# Tuning a nanobody against a Glutamicibacter peptidoglycan binding-like domain

The surface this nanobody covers is a patchwork of helices and loops on a peptidoglycan binding-like domain-containing protein from Glutamicibacter. It mixes aromatic rings, polar and positively charged side chains, and exposed backbone.

Target sequence, possibly one domain of the protein: MADYPGKKDPNIDGSFSWQNKVNLQRYLQNVGYYSNARECDGDWGYWTTLAIQQFLRTKYRWGYPKTRMYAGALDGKFRNMTKKAMGDAAGYLIGITGKPSYMSRLCGAGSCTVAWPNKNVVKQWQQWLNYNHA

Starting nanobody: QVQLQESGGGLVQAGGSLRLSCAVSGIVFRVNDMYWYRQAPGKQRELVAIILPNGFTKYADSAKGRFTISRDNTKNTVYLQMDNLKPEDTAVYYCNARYGVRDYWGQGTQVTVSS

Structure prediction before any mutation:
Amino acid sequence: MADYPGKKDPNIDGSFSWQNKVNLQRYLQNVGYYSNARECDGDWGYWTTLAIQQFLRTKYRWGYPKTRMYAGALDGKFRNMTKKAMGDAAGYLIGITGKPSYMSRLCGAGSCTVAWPNKNVVKQWQQWLNYNHA
Amino acid sequence: QVQLQESGGGLVQAGGSLRLSCAVSGIVFRVNDMYWYRQAPGKQRELVAIILPNGFTKYADSAKGRFTISRDNTKNTVYLQMDNLKPEDTAVYYCNARYGVRDYWGQGTQVTVSS
Repeated sequence: MADYPGKKDPNIDGSFSWQNKVNLQRYLQNVGYYSNARECDGDWGYWTTLAIQQFLRTKYRWGYPKTRMYAGALDGKFRNMTKKAMGDAAGYLIGITGKPSYMSRLCGAGSCTVAWPNKNVVKQWQQWLNYNHA
Repeated sequence: QVQLQESGGGLVQAGGSLRLSCAVSGIVFRVNDMYWYRQAPGKQRELVAIILPNGFTKYADSAKGRFTISRDNTKNTVYLQMDNLKPEDTAVYYCNARYGVRDYWGQGTQVTVSS
């Protein structure tokens, strides 16, 4: 399986750029949720959202909480449940050992108080995508 | 074609150590979680340890303080260092990767701890 590294966007600013969207698509390809036949074109539509939903439904933090971060429909619609799950993932799934978390003090027992597109949530996703593409 | 190949098992006396390895191909290793499970005869397969791409680790209570999971992204390999082994650690040890919606498993490596 080919490694499709994205380009680093050095701005961790809470404004999710076109390059960040391309990198998200490539990350989702690399973890098996966004089809390798699809172009990482930065167009955050149905297929990108569906891949996000499958990623967040399948991944969970072992032992805490035991439930999936996304338990809604796999419908490709970027609505409140998906946005909430991206916030929870920022707190519990996509942290980087040895780097400060942008979600510090924003999360409790298995969930977070902020959701996409909160600035700290977006920054944590930006940091994660840079880490996985640098 | 995702492939996982465990090695490093064997017979060891209680108190001894073993280092298990799992070579991985067919996925983008550096961005994927890796897991070790074990299955003793007549028992369900149980999670032993997890390592995330960022280096975060988590252990089952039975493994804490004795086992260490690690990874080498340049070799596409995950390791389980097992120290102070006990007879109850006797099992087949499996590495596991979840890629997309599917789980992938190696064939396992036998660890036998004698008293």

Nothing here is measured in a binding experiment; every structure and outcome is a computer prediction. Residues are numbered sequentially along each chain, not by an antibody scheme, and CDR1 to CDR3 are the nanobody's variable loops. Each design changes the running best, initially the starting nanobody, and is compared with it.

## Design 1: position 28

Changing valine 28 to asparagine is expected to hurt. This CDR1 valine rests against the target's Asp3 and Asn30, and with asparagine the model cannot place the nanobody confidently. A compact nonpolar group may suit this spot better than an amide that needs hydrogen-bond partners.

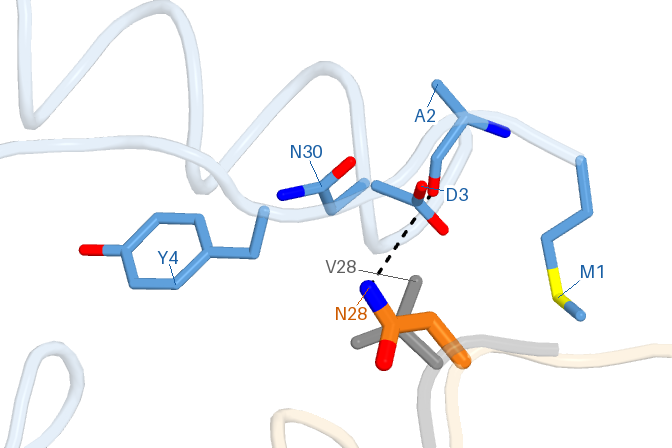
Valine 28 to asparagine near the target's Asp3 and Asn30, with the old side chain gray, the new one orange and the target blue. The close-ups each come from a single predicted structure, whose polar contacts are dashed; the description keeps to bonds found in a majority of the models.

## Design 2: position 99

With tyrosine 99 to phenylalanine, the nanobody is more likely to bind, by the model, and becomes the running best. The CDR3 tyrosine lies against the target's Met1, Val31 and Gly32; phenylalanine keeps the last two and trades Met1 for Asn30. Only a hydroxyl is removed, so the ring is probably what matters here.

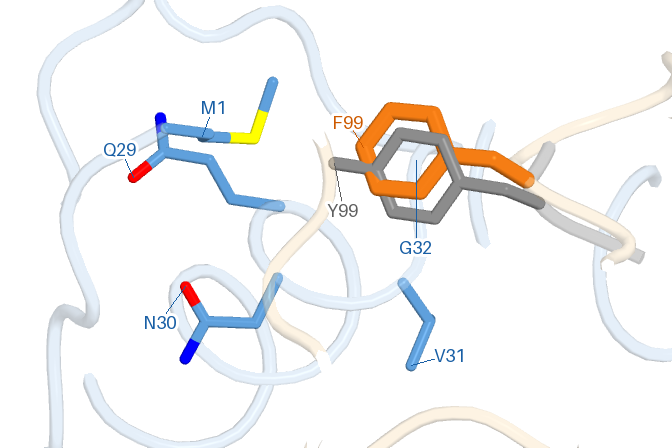
Tyrosine 99 to phenylalanine beside the target's Asn30, Val31 and Gly32.

## Design 3: positions 30 and 100

Arginine 30 to lysine plus glycine 100 to aspartate is far inferior by the score. In the running best, CDR1's Arg30 only grazes the target's Asn132, His133 and Ala134, while CDR3's Gly100 hydrogen-bonds through its backbone to the target's Val31 backbone and Tyr33. The variant has no reliable pose. Crowding that close approach is a plausible cause, though the lysine may contribute.

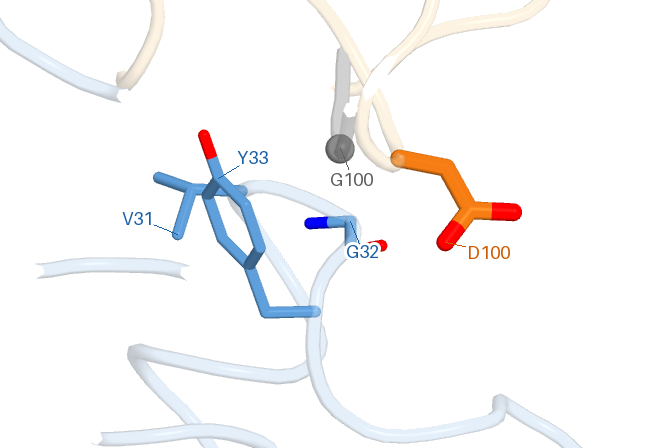
Glycine 100 to aspartate, overlaid on the earlier pose, with the target's Val31, Gly32 and Tyr33.

## Design 4: positions 56 and 103

Together, phenylalanine 56 to valine and aspartate 103 to phenylalanine are expected to hurt. Neither Phe56 in CDR2 nor Asp103 in CDR3 touches the target consistently at this stage, yet the variant's placement becomes uncertain. The contacts do not explain the decline.

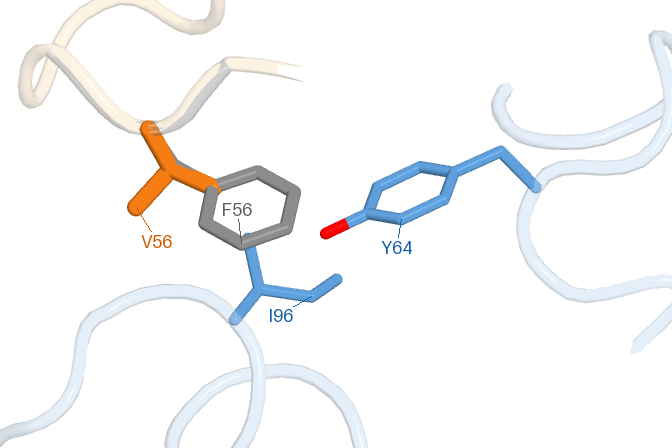
Phenylalanine 56 to valine, overlaid on the earlier pose, near the target's Tyr64 and Ile96.

## Design 5: positions 52 and 99

Leucine 52 to glycine and phenylalanine 99 to aspartate make binding much less likely, by the model. CDR2's Leu52 has no lasting contact, but Phe99 covers the target's Asn30, Val31 and Gly32. No convincing arrangement emerges afterward. Replacing that ring with a charge could be costly, and glycine could also loosen CDR2.

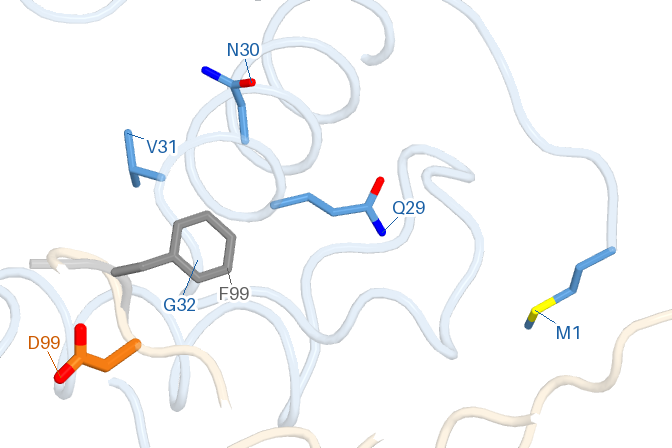
Phenylalanine 99 to aspartate beside the target's Asn30, Val31 and Gly32.

## Design 6: position 26

Glycine 26 to arginine is expected to hurt badly. This CDR1 glycine has no stable contact to lose, yet the model becomes unsure where the nanobody sits. Glycine allows backbone angles that other residues resist, so the loop's shape may be responsible.

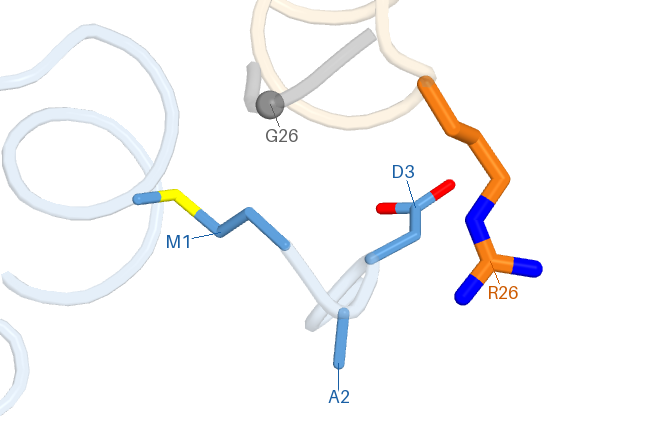
Glycine 26 to arginine, overlaid on the earlier pose, near the target's Met1, Ala2 and Asp3.

## Design 7: positions 33 and 101

The design with aspartate 33 to threonine and valine 101 to isoleucine is far inferior by the score. CDR1's Asp33 forms a salt bridge with the target's Lys59, whereas CDR3's Val101 just brushes the target's Tyr33 and Thr58. The new complex is poorly defined. Neutral threonine cannot replace the charge pair, making it the likelier culprit, but neither change is tested alone.

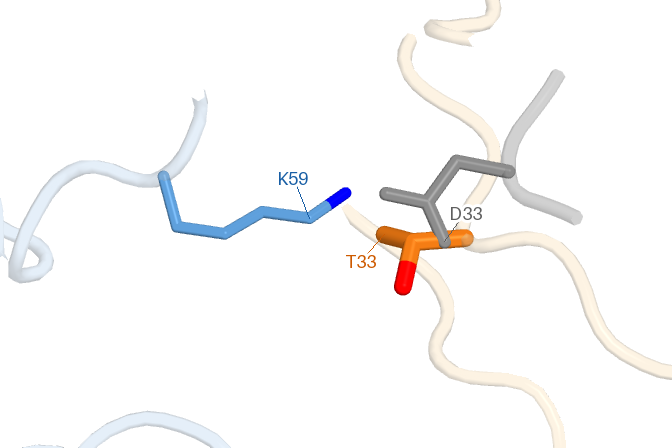
Aspartate 33 to threonine beside the target's Lys59.

## Design 8: position 98

Arginine 98 to lysine leaves the nanobody less likely to bind, by the model. This CDR3 arginine reaches the target's Thr58 in the starting design, but in the running best it holds no consistent contact, and neither does lysine. The charge is unchanged, and the contacts offer no explanation.

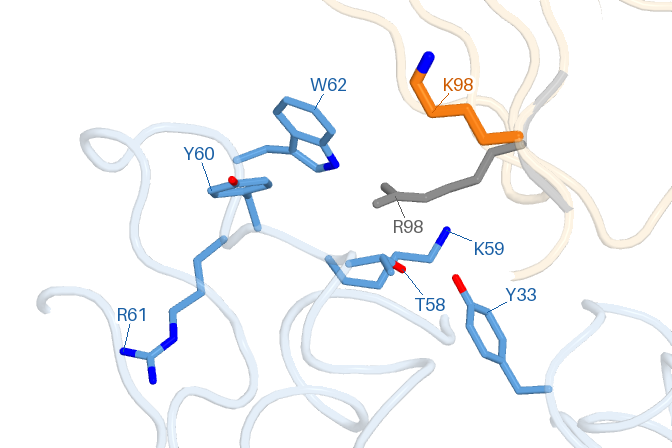
Arginine 98 to lysine near the target's Thr58, Lys59 and Arg61.

## Design 9: positions 98 and 99

Pairing arginine 98 to leucine with phenylalanine 99 to asparagine is expected to hurt greatly. Arg98 has little hold on the target, while Phe99 packs against its Asn30, Val31 and Gly32. The variant cannot be positioned with confidence. As in design 5, a small polar group replaces the ring, suggesting that the ring matters, although both designs carry a second change.

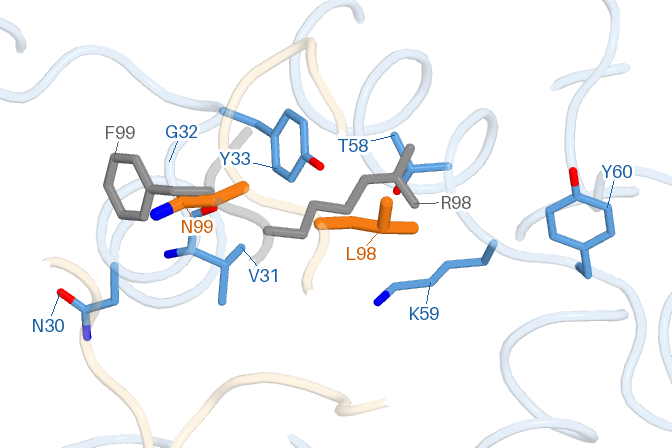
Arginine 98 to leucine and phenylalanine 99 to asparagine, with the target's Asn30 to Tyr33 and Thr58 to Tyr60.

## Design 10: positions 53 and 98

Proline 53 to serine with arginine 98 to glutamine is superior by the score and becomes the running best. Neither old residue has a dependable contact. Now CDR2's Ser53 hydrogen-bonds to the target's Asn132, and Gln98 leans on the target's Thr58 while its backbone hydrogen-bonds to Lys59.

The nanobody's Leu47 and Ile50 also regain contact with the target's Trp62, though the two chains' Val31 residues part. Neutral glutamine may sit more easily than arginine near the target's positive Lys59 and Arg61, but the credit belongs to the pair.

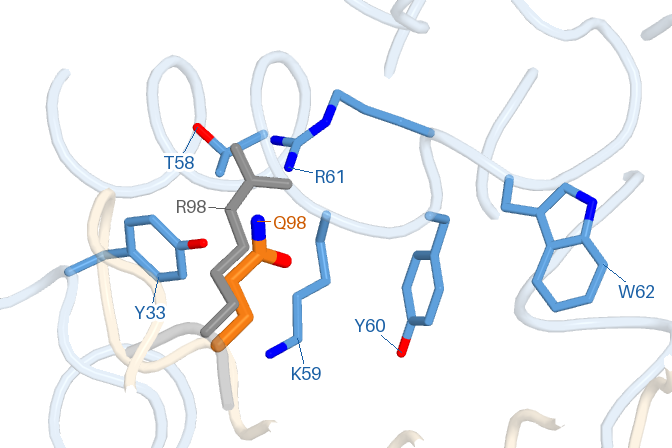
Arginine 98 to glutamine near the target's Thr58, Lys59 and Arg61.

## Design 11: positions 35, 50 and 56

Tyrosine 35 to valine, isoleucine 50 to valine and phenylalanine 56 to tyrosine are together expected to help, giving a new running best. In CDR1, Val35 meets the target's Trp62, which Tyr35 does not steadily reach. In CDR2, Val50 keeps isoleucine's contact with that tryptophan, and the ring at 56 moves from the target's Ile96 to Tyr64.

The nanobody's Ser53 loses its hydrogen bond, and its Lys58 stops packing against Trp62. Two smaller nonpolar side chains may cradle the bulky tryptophan better, though no change is isolated.

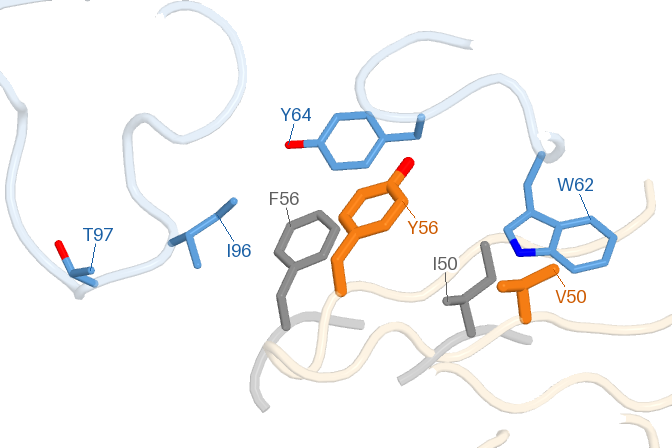
Isoleucine 50 to valine and phenylalanine 56 to tyrosine, with the target's Trp62, Tyr64 and Ile96.

## Design 12: positions 54, 56 and 98

Binding is much less likely, by the model, after asparagine 54 to valine, tyrosine 56 to isoleucine and glutamine 98 to glutamate. CDR2's Val54 keeps the target's Ile96 and adds Trp128, while Ile56 leaves Tyr64 for Ile96. Gln98, which now hydrogen-bonds to the target's Thr58 backbone and touches Arg61, gives way to a glutamate salt bridge with Arg61.

Elsewhere, the nanobody's Arg30 loses a hydrogen bond to the target's Tyr131 backbone, and its Leu47 leaves Trp62. The new contacts apparently do not repay these losses.

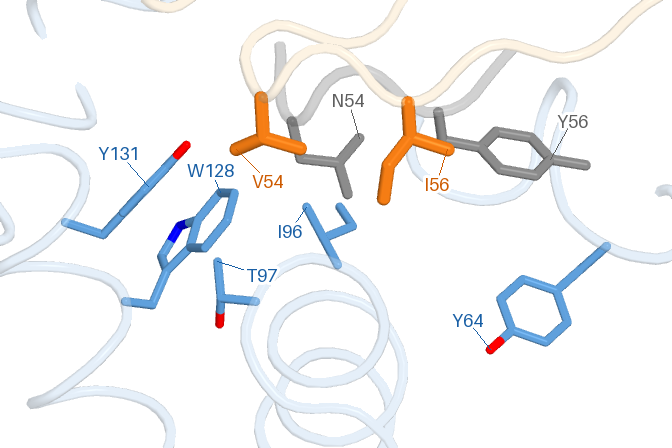
Asparagine 54 to valine and tyrosine 56 to isoleucine, with the target's Tyr64, Ile96 and Trp128.

## Design 13: positions 54 and 100

By the score, asparagine 54 to phenylalanine with glycine 100 to proline is far inferior. Asn54 touches the target's Ile96, and Gly100 bonds to its Val31 and Tyr33; the variant has no trustworthy pose. Proline lacks a backbone NH and restricts the loop, which could disrupt those bonds. The larger residue at 54 may also interfere.

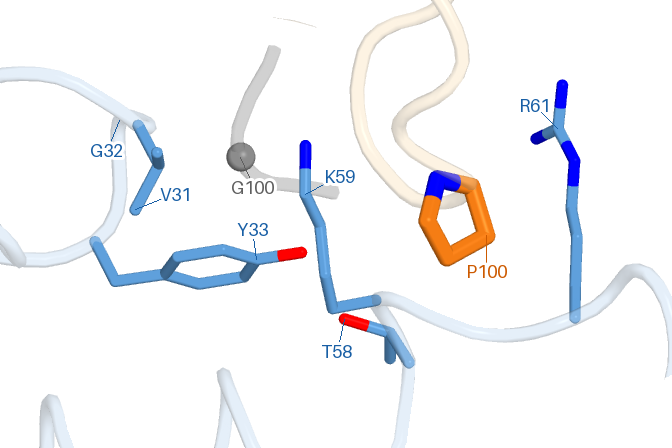
Glycine 100 to proline, overlaid on the earlier pose, near the target's Val31 and Tyr33.

## Design 14: position 31

Valine 31 to isoleucine is expected to hurt severely. This CDR1 valine nestles against the target's Asn30 and Asn132, and one extra carbon leaves the model unable to settle on a placement. Both residues are nonpolar and branched, so limited room is the likely reason.

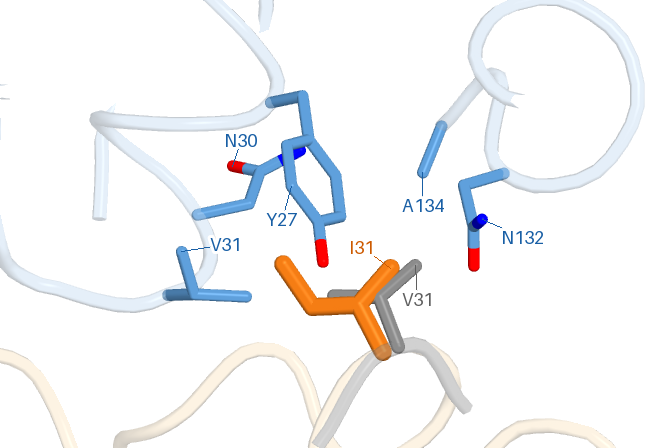
Valine 31 to isoleucine, overlaid on the earlier pose, near the target's Asn30 and Asn132.

## Design 15: position 103

Aspartate 103 to glutamate is inferior by the score. In the running best, Asp103 forms a salt bridge with the target's Arg61; glutamate finds no stable partner. The nanobody's Val35 and Leu47 also lose the target's Trp62, and its Tyr56 loses Tyr64. With the charge preserved, side-chain length seems to matter.

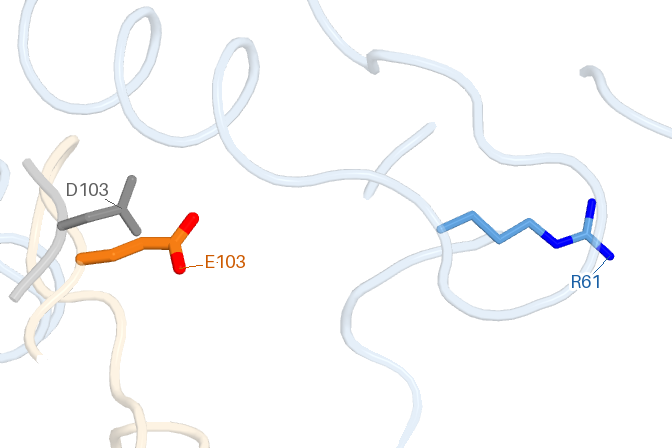
Aspartate 103 to glutamate near the target's Arg61.

## Design 16: position 100

The model finds binding far less likely with glycine 100 to tyrosine. Glycine's backbone bonds to the target's Val31 and Tyr33 give way to an uncertain pose. This change stands alone and agrees with the aspartate and proline designs: the position probably needs glycine's small size or flexibility.

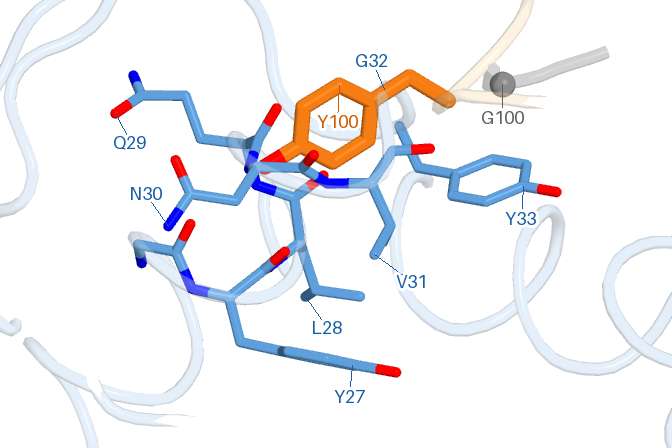
Glycine 100 to tyrosine, overlaid on the earlier pose, beside the target's Arg26 to Tyr33.

## Design 17: position 103

Aspartate 103 to tyrosine is expected to hurt a great deal. The salt bridge to the target's Arg61 disappears, and the ring makes no lasting contact. The nanobody's Ser53 regains the target's Asn132, but its Tyr56 loses Tyr64. Alongside the glutamate result, this suggests that both charge and reach count.

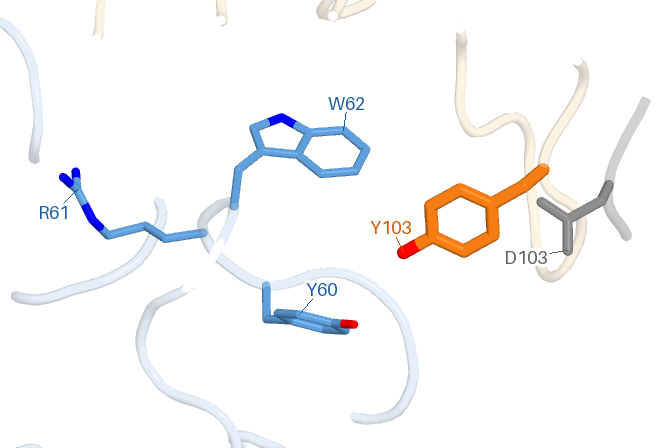
Aspartate 103 to tyrosine near the target's Tyr60, Arg61 and Trp62.

## Design 18: positions 28, 56 and 98

Valine 28 to threonine, tyrosine 56 to asparagine and glutamine 98 to asparagine yield a design far inferior by the score. The old residues contact the target's Asn30, Tyr64, and Thr58 and Arg61, respectively; the new ones have no dependable placement. Added polarity at 28, a missing ring at 56 or shorter reach at 98 could each contribute.

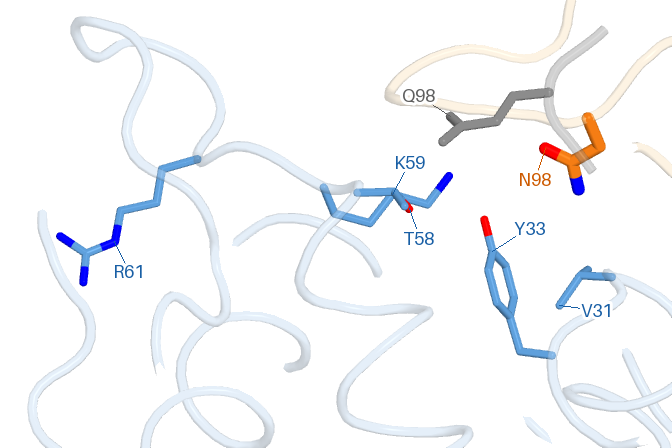
Glutamine 98 to asparagine near the target's Thr58, Lys59 and Arg61.

## What this target wants

The best overall is design 11, carrying Val35, Val50, Ser53, Tyr56, Gln98 and Phe99. It is far superior to the start by the score, with moderate confidence in its predicted interface.

Final nanobody: QVQLQESGGGLVQAGGSLRLSCAVSGIVFRVNDMVWYRQAPGKQRELVAVILSNGYTKYADSAKGRFTISRDNTKNTVYLQMDNLKPEDTAVYYCNAQFGVRDYWGQGTQVTVSS

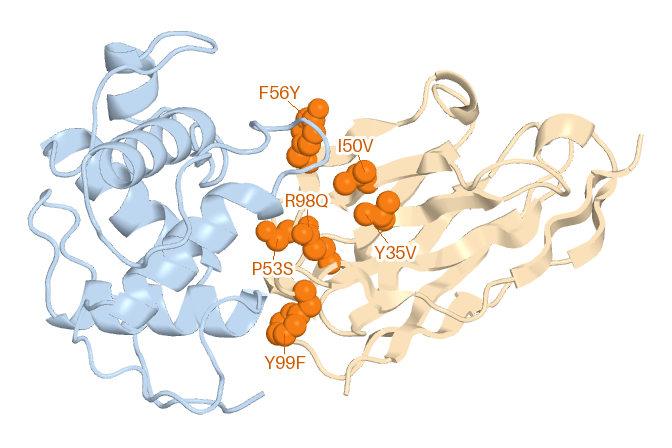
The final complex, with the target pale blue, the nanobody pale orange and changed side chains as orange spheres.

Around the target's Asn30 to Tyr33, the predictions favor a close fit: nanobody valines at 28 and 31, phenylalanine at 99, and glycine at 100 for backbone hydrogen bonds. The nanobody's Asn32 adds a bond to the target's Asn30 backbone.

Along the target's Thr58 to Arg61, they favor aspartates at nanobody positions 33 and 103, paired with Lys59 and Arg61, and neutral glutamine at 98. The target's Trp62 suits the nonpolar trio of Val35, Leu47 and Val50, while its Tyr64 meets Leu52 and Tyr56. Support for the choices at 33, 35, 50, 56 and 98 comes largely from combined changes.

The predictions argue against replacing the nanobody's glycines at 26 and 100, enlarging its Val31, putting polar side chains at 28 or small polar ones at 99, and lengthening or neutralizing Asp103. On this surface, even one added carbon can make binding less likely, by the model.